# Nanobody mutations against a Blastopirellula STAS domain-containing protein

The target was a STAS domain-containing protein from Blastopirellula.

Target sequence: MELHVVSHDGDVVQVAVSGRVTQDGSTRETEPISALIGLDAYQRTVLLNMQEADIIDSSGVGWLLTCHKRFNEANGKLIMFNMPQIVANVFKLMRLDSFFHIVANGEAAMRMAQGENRD

Starting nanobody, numbered sequentially rather than by an antibody scheme: QVQLQESGGGLVQSGGSLRLSCAASRNLFGFSVIGWYRQAPGNQRELVASITRDGRIGYVDSVKGRFTISRDIAENTVYLQMNSLNPEDTAVYYCKGALLRRERVSQYWGKGTQVTVSS

The predicted pose of the binder on its target:
Amino acid sequence: MELHVVSHDGDVVQVAVSGRVTQDGSTRETEPISALIGLDAYQRTVLLNMQEADIIDSSGVGWLLTCHKRFNEANGKLIMFNMPQIVANVFKLMRLDSFFHIVANGEAAMRMAQGENRD
Amino acid sequence: QVQLQESGGGLVQSGGSLRLSCAASRNLFGFSVIGWYRQAPGNQRELVASITRDGRIGYVDSVKGRFTISRDIAENTVYLQMNSLNPEDTAVYYCKGALLRRERVSQYWGKGTQVTVSS
């Protein structure tokens, strides 16, 4: 799993994930999002582009559940978009498709983020 | 090419204070994020405090109110002031810099400094 910052725009950060969405095998990094953009990441709106994700396993789902909880606790938001069919099927099977903030594309993701950043 | 070095660790009694320093061989404040990590025996390395290039600061709950990250641009140094230390803070502490370039993140680690808190 690799994460990349695509853009910084005020309170909205765009991040892309590629490869296998799994808990990182690295023993040095357990919080890949906050390692990229700082510990205040969970107070912000993060748009996660899933287009280059290959697959997701149970540890990857667990990681995203932890992130979702942390964003909620800090009054931020994690929005996922461009989800590949194979990943979307896993979320639907686990009944997580309505639990996470999942939208079809980047325009929808930004629209949801702008509704959160009004005022 | 970039070398980070921590200093200021040692043995301290419970309730005591220590100040860690992270120095670099080149401009430390070119990093997108500078973080303090710690690793206790048998645990994974965890990020406990971070400061971004634009000065945003974050802490994990277990150190909030006791630890203070700061920087001195003239000294090219990032500090971690650790107050009200308890034995659970015993760990090797690492300084890490994250450099974001376009689509890549380069991460640079210091060697670590031991902090031991006795009861």

All structures and changes in binding described here were computed, not measured.

## Arg56→Lys

With Arg56→Lys, the binder was predicted to bind worse than the starting design, which remained the reference. In CDR2, Arg56 had rested against target Asp40 and formed a salt bridge with it, despite the like charge of target Arg44 nearby. The lysine variant could not be placed reliably on the target, suggesting that arginine's reach or flat guanidinium group mattered beyond its charge.

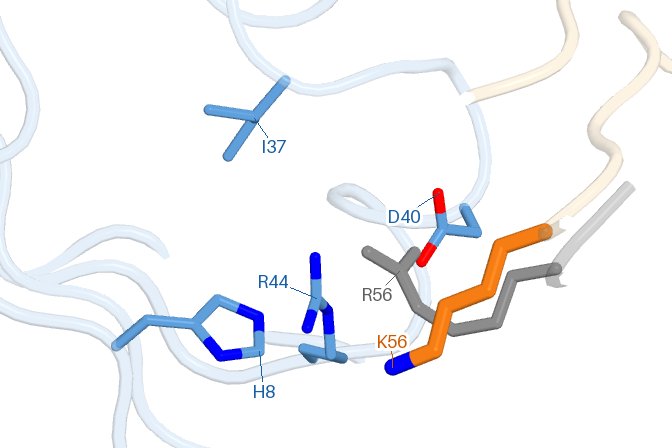
Arg56→Lys near target Asp40 and Arg44, with the old side chain gray, the new one orange and target residues blue. Here and below, any dashes link polar atoms that lie close in one sampled model; the text goes by what most predictions agree on, which may be fewer bonds.

## Val33→Leu/Thr52→Leu

When Val33→Leu/Thr52→Leu was present, the modelled hold on the target loosened greatly. Val33 in CDR1 had sat against target Ile37 and Gly38, which Thr52 in CDR2 only grazed. No dependable complex emerged; either larger side chain may have crowded this patch.

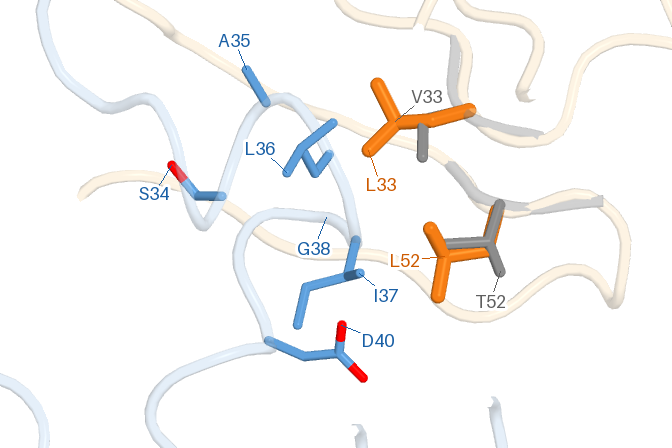
Val33→Leu/Thr52→Leu laid onto the reference pose, near target Ile37 and Gly38.

## Thr52→Asp/Arg56→Ser

Thr52→Asp/Arg56→Ser gave what was probably a much worse binder, according to the prediction. Its placement was uncertain, but serine could not replace the salt bridge to target Asp40, and the new aspartate may have been repelled by that same acid.

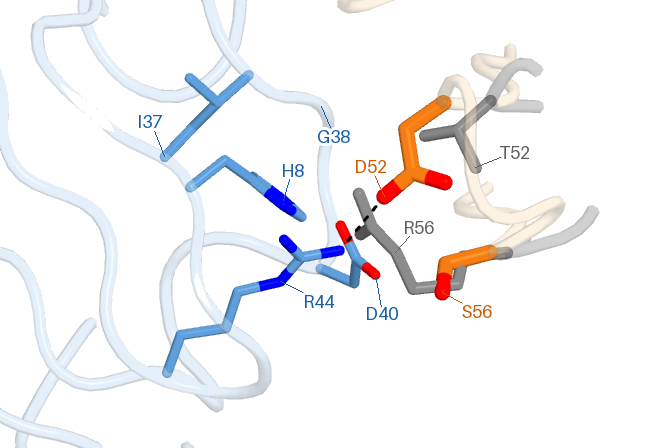
Thr52→Asp/Arg56→Ser with target Ile37, Gly38, Asp40 and Arg44.

## Ser32→Asn/Asp54→Glu

As for Ser32→Asn/Asp54→Glu, the binder ended up with better predicted binding and became the reference. Neither Ser32 in CDR1 nor Asp54 in CDR2 had made a consistent contact, whereas both longer replacements just reached target His8. Binder Leu100 also settled against target Leu36. Extra reach may have helped, though neither mutation was tested alone.

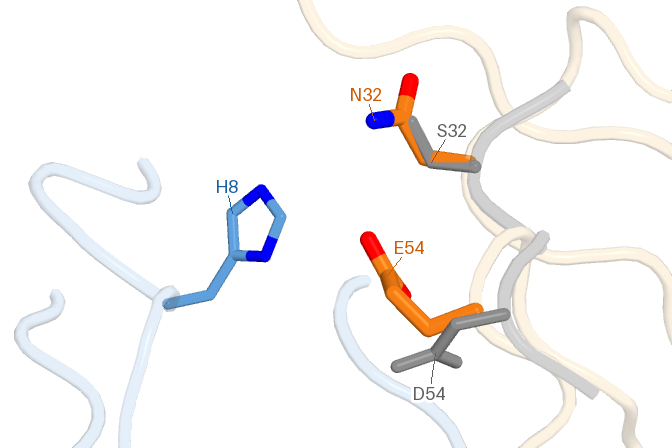
Ser32→Asn/Asp54→Glu with target His8.

## Arg56→Thr

Once Arg56→Thr was introduced, the computed grip weakened sharply. Threonine is short and neutral, so it could not reproduce arginine's pairing with target Asp40, and no trustworthy binding arrangement was found.

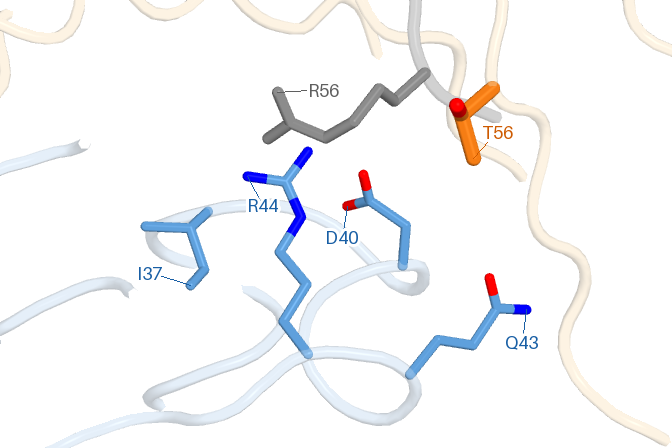
Arg56→Thr beside target Asp40, Gln43 and Arg44.

## Glu103→Arg

The prediction for Glu103→Arg was a better binder, and the mutation was carried forward. Glu103 in CDR3 had brushed target His4; arginine kept that light contact and added another with target Glu52. Reversing the charge plausibly suited this acidic neighbour, although no salt bridge appeared in this model.

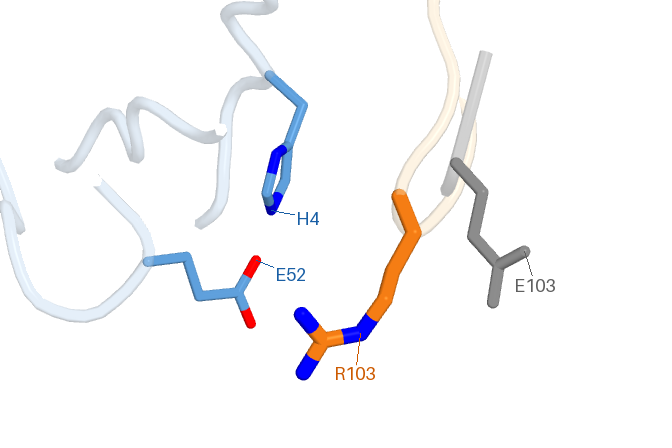
Glu103→Arg with target His4 and Glu52.

## Val33→Phe

With Val33→Phe, the binder was expected to bind far worse. Valine had fitted against target Ile37, while the phenylalanine variant had no well-defined position on the target. As with the earlier leucine, the site may have lacked room for a larger side chain.

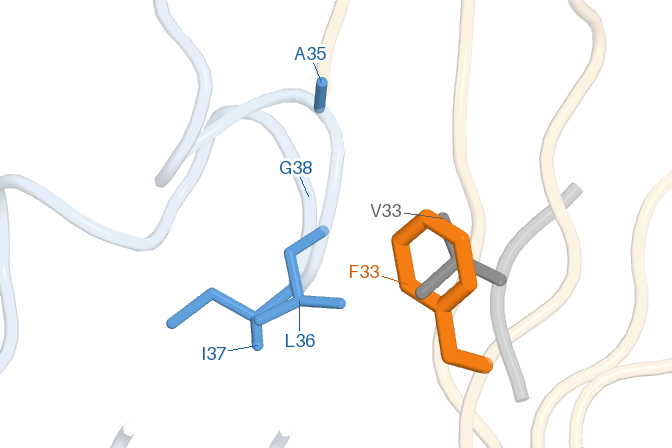
Val33→Phe near target Leu36, Ile37 and Gly38.

## Arg56→Tyr/Ala98→Phe

When Arg56→Tyr/Ala98→Phe was present, the predicted hold became much looser. Tyrosine removed the charge that paired with target Asp40, and phenylalanine added bulk where Ala98 in CDR3 had skimmed target Ala35. The complex was too uncertain to show which change mattered more.

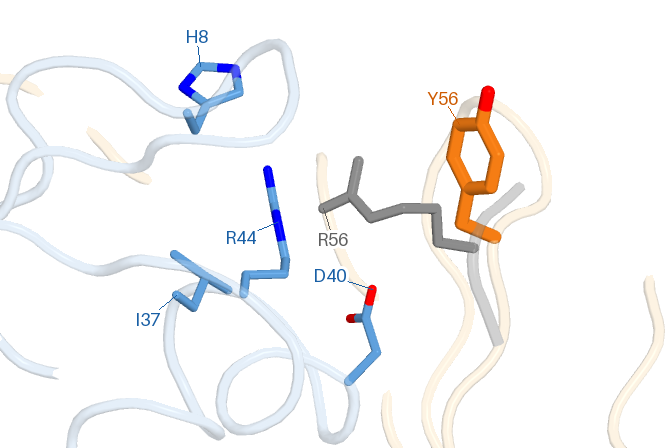
Arg56→Tyr laid onto the reference pose, near target Asp40 and Arg44.

## Lys96→His/Leu100→Gln

Lys96→His/Leu100→Gln was computed to give a far better binder, which became the reference. Leu100 in CDR3 had lain against target Val5 and Leu36. Glutamine instead lay along target His4 and Val5 and hydrogen-bonded to the Val5 backbone, a natural role for an amide beside a strand. Framework Lys96 had only grazed target Glu29 and Ala35 in the previous reference, and histidine kept just the Ala35 contact.

Elsewhere, binder Tyr37 traded its hydrogen bond to target Glu29 for contact with target Thr30, and binder Val105 met target His4. Binder Val33 and Ser50 lost their packing with target Ile37 and Leu39, respectively. The new backbone bond was a plausible source of the gain, but His96 may also have contributed.

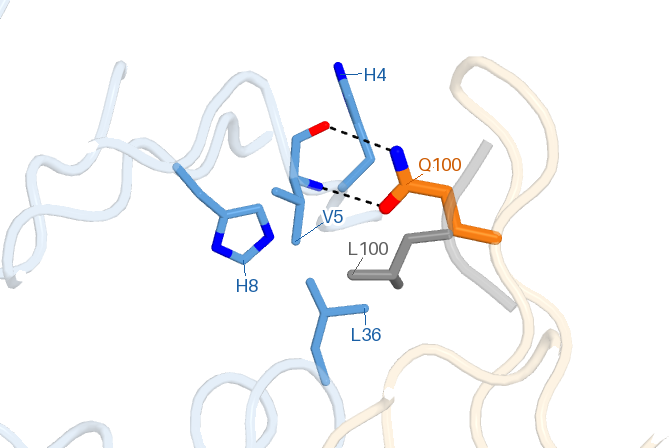
Leu100→Gln with target His4, Val5 and Leu36.

## Gln100→Leu/Arg103→Asn

As for Gln100→Leu/Arg103→Asn, predicted binding ended up far worse. Leucine returned to target Val5 and Leu36 without the backbone hydrogen bond. Arg103 had by now been lying against target His4 and forming a salt bridge with target Glu52, whereas asparagine merely brushed target Glu2. Losing both polar links probably outweighed the contacts that binder Val33 regained with target Ile37 and Gly38.

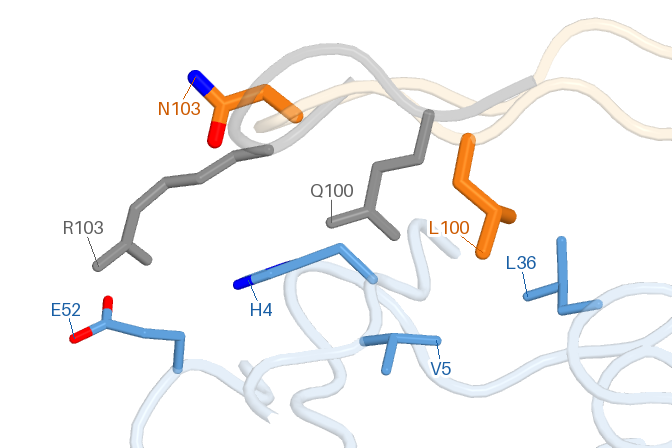
Gln100→Leu/Arg103→Asn with target His4, Val5, Leu36 and Glu52.

## Gln100→Gly/Val105→Ile

With Gln100→Gly/Val105→Ile in place, the modelled grip slackened greatly. Glycine gave up glutamine's contacts with target His4 and Val5, including the hydrogen bond. In CDR3, Ile105 kept valine's contact with target Leu36 but exchanged target His4 for Leu3. A new salt bridge from binder Arg104 to target Glu2 apparently did not compensate.

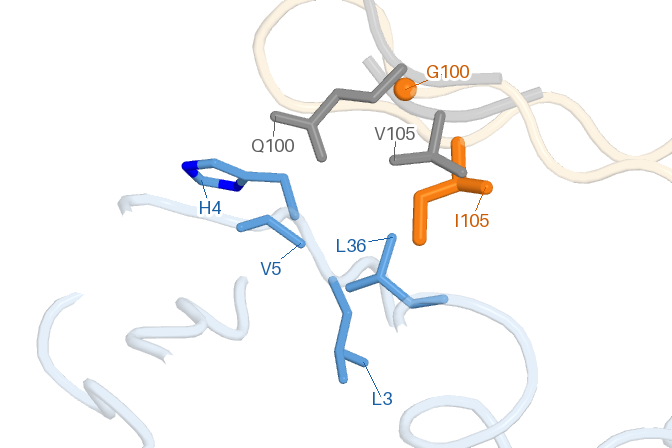
Gln100→Gly/Val105→Ile with target Leu3, His4, Val5 and Leu36.

## Asn32→Ser/Val105→Leu

Asn32→Ser/Val105→Leu was predicted to be roughly neutral, and the reference stayed unchanged. Serine lost asparagine's faint contacts with target Val5 and Leu36, while Leu105 kept target Leu36 but left His4. Binder Val33 shifted from target Leu36 to Ile37 and Gly38. Both mutated positions seemed tolerant, unless their effects cancelled.

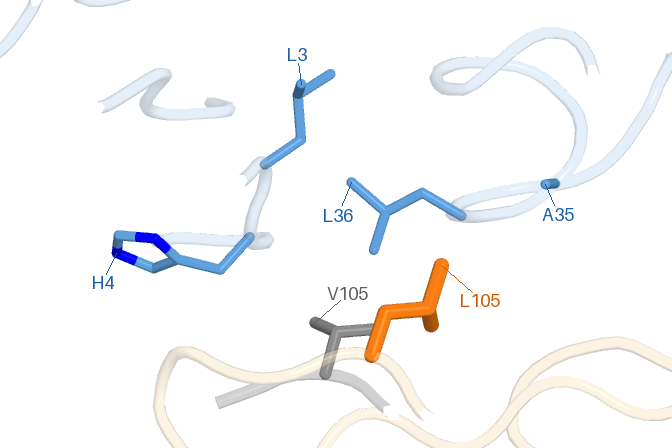
Val105→Leu near target His4 and Leu36.

## Ser50→Tyr/Gln100→Ser

After Ser50→Tyr/Gln100→Ser, the binder was expected to bind far worse. Both original residues had hydrogen-bonded to the target backbone, Ser50 in CDR2 at Leu39 and Gln100 at Val5. No reliable complex was obtained; tyrosine may have been too bulky for the first bond and serine too short for the second.

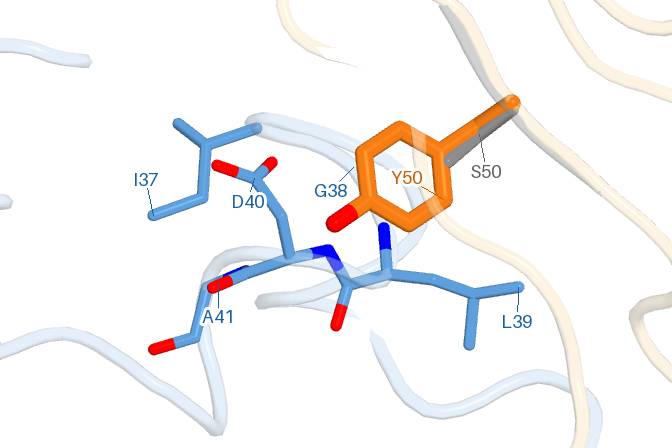
Ser50→Tyr laid onto the reference pose, near target Gly38, Leu39 and Asp40.

## Ser50→Leu

When Ser50→Leu was the only change, the computed hold loosened sharply. Leucine has no hydroxyl to offer the backbone of target Leu39, and the variant found no settled position. This pointed to a need for a small polar residue here.

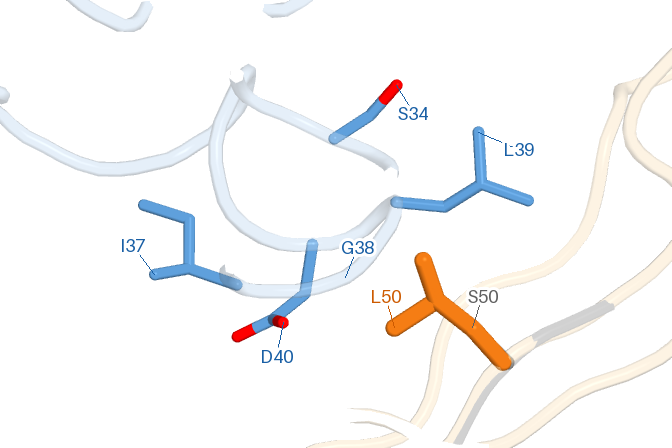
Ser50→Leu laid onto the reference pose, near target Ser34, Gly38 and Leu39.

## Gln100→Lys/Arg103→Ser

The prediction for Gln100→Lys/Arg103→Ser was a much worse binder. The mutations removed the amide that bonded to target Val5 and the charge that paired with target Glu52. The binding geometry was uncertain, but a positive charge at binder position 100 was apparently no substitute.

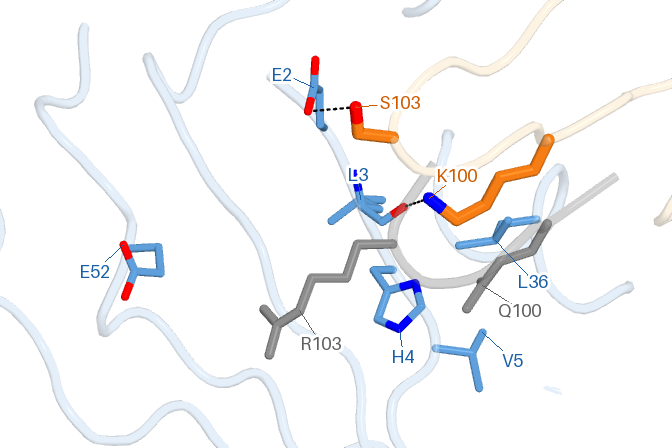
Gln100→Lys/Arg103→Ser with target His4, Val5 and Glu52.

## Gln107→Phe

As for Gln107→Phe, the binder ended up with better predicted binding, and the mutation was kept. Gln107 in CDR3 had scarcely reached target Ala35, whereas phenylalanine rested against it, plausibly covering the methyl group of this helical residue. Binder Glu54 also closed in on target His8 and hydrogen-bonded to it, so part of the gain may have been indirect.

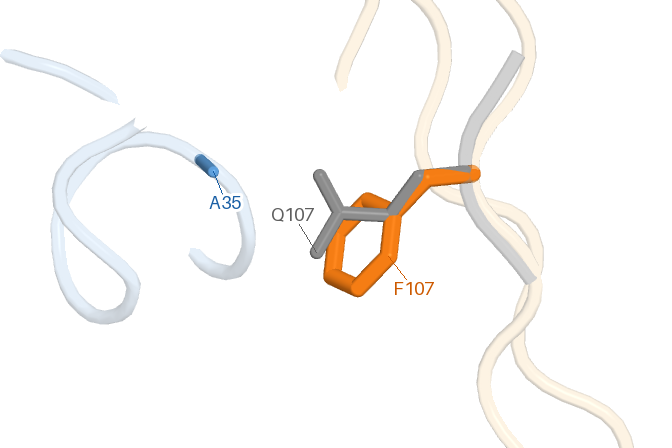
Gln107→Phe with target Ala35.

## The final design and what the target favors

The best design carried Ser32→Asn/Asp54→Glu/Lys96→His/Leu100→Gln/Glu103→Arg/Gln107→Phe. It was predicted to bind far better than the starting nanobody, and its interface was modelled with confidence.

Final sequence: QVQLQESGGGLVQSGGSLRLSCAASRNLFGFNVIGWYRQAPGNQRELVASITREGRIGYVDSVKGRFTISRDIAENTVYLQMNSLNPEDTAVYYCHGALQRRRRVSFYWGKGTQVTVSS

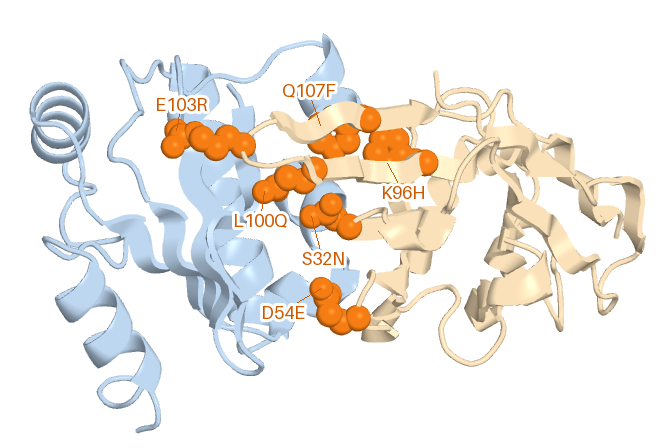
The final complex, with the target pale blue, the binder pale orange and side chains that differ from the start as orange spheres.

The predictions favored a binder with well-placed polar anchors: Arg56 paired with target Asp40, Arg103 paired with target Glu52, and Ser50 and Gln100 bonded to the target backbone at Leu39 and Val5. Support for Gln100 came only from double mutations, as did that for Glu54, which reached target His8.

Around these anchors, they favored nonpolar cover for the target's stretch from Ser34 to Leu39, supplied by a compact Val33, an aliphatic residue at position 105 and an aromatic Phe107. Framework Leu47 and Val60 also met this stretch, and Tyr37 and Trp109 met target Thr30, though none of the four was varied. The predictions argued against replacing Arg56, even with lysine, against enlarging binder positions 33 or 50, and against giving up the polar contacts of Gln100 and Arg103.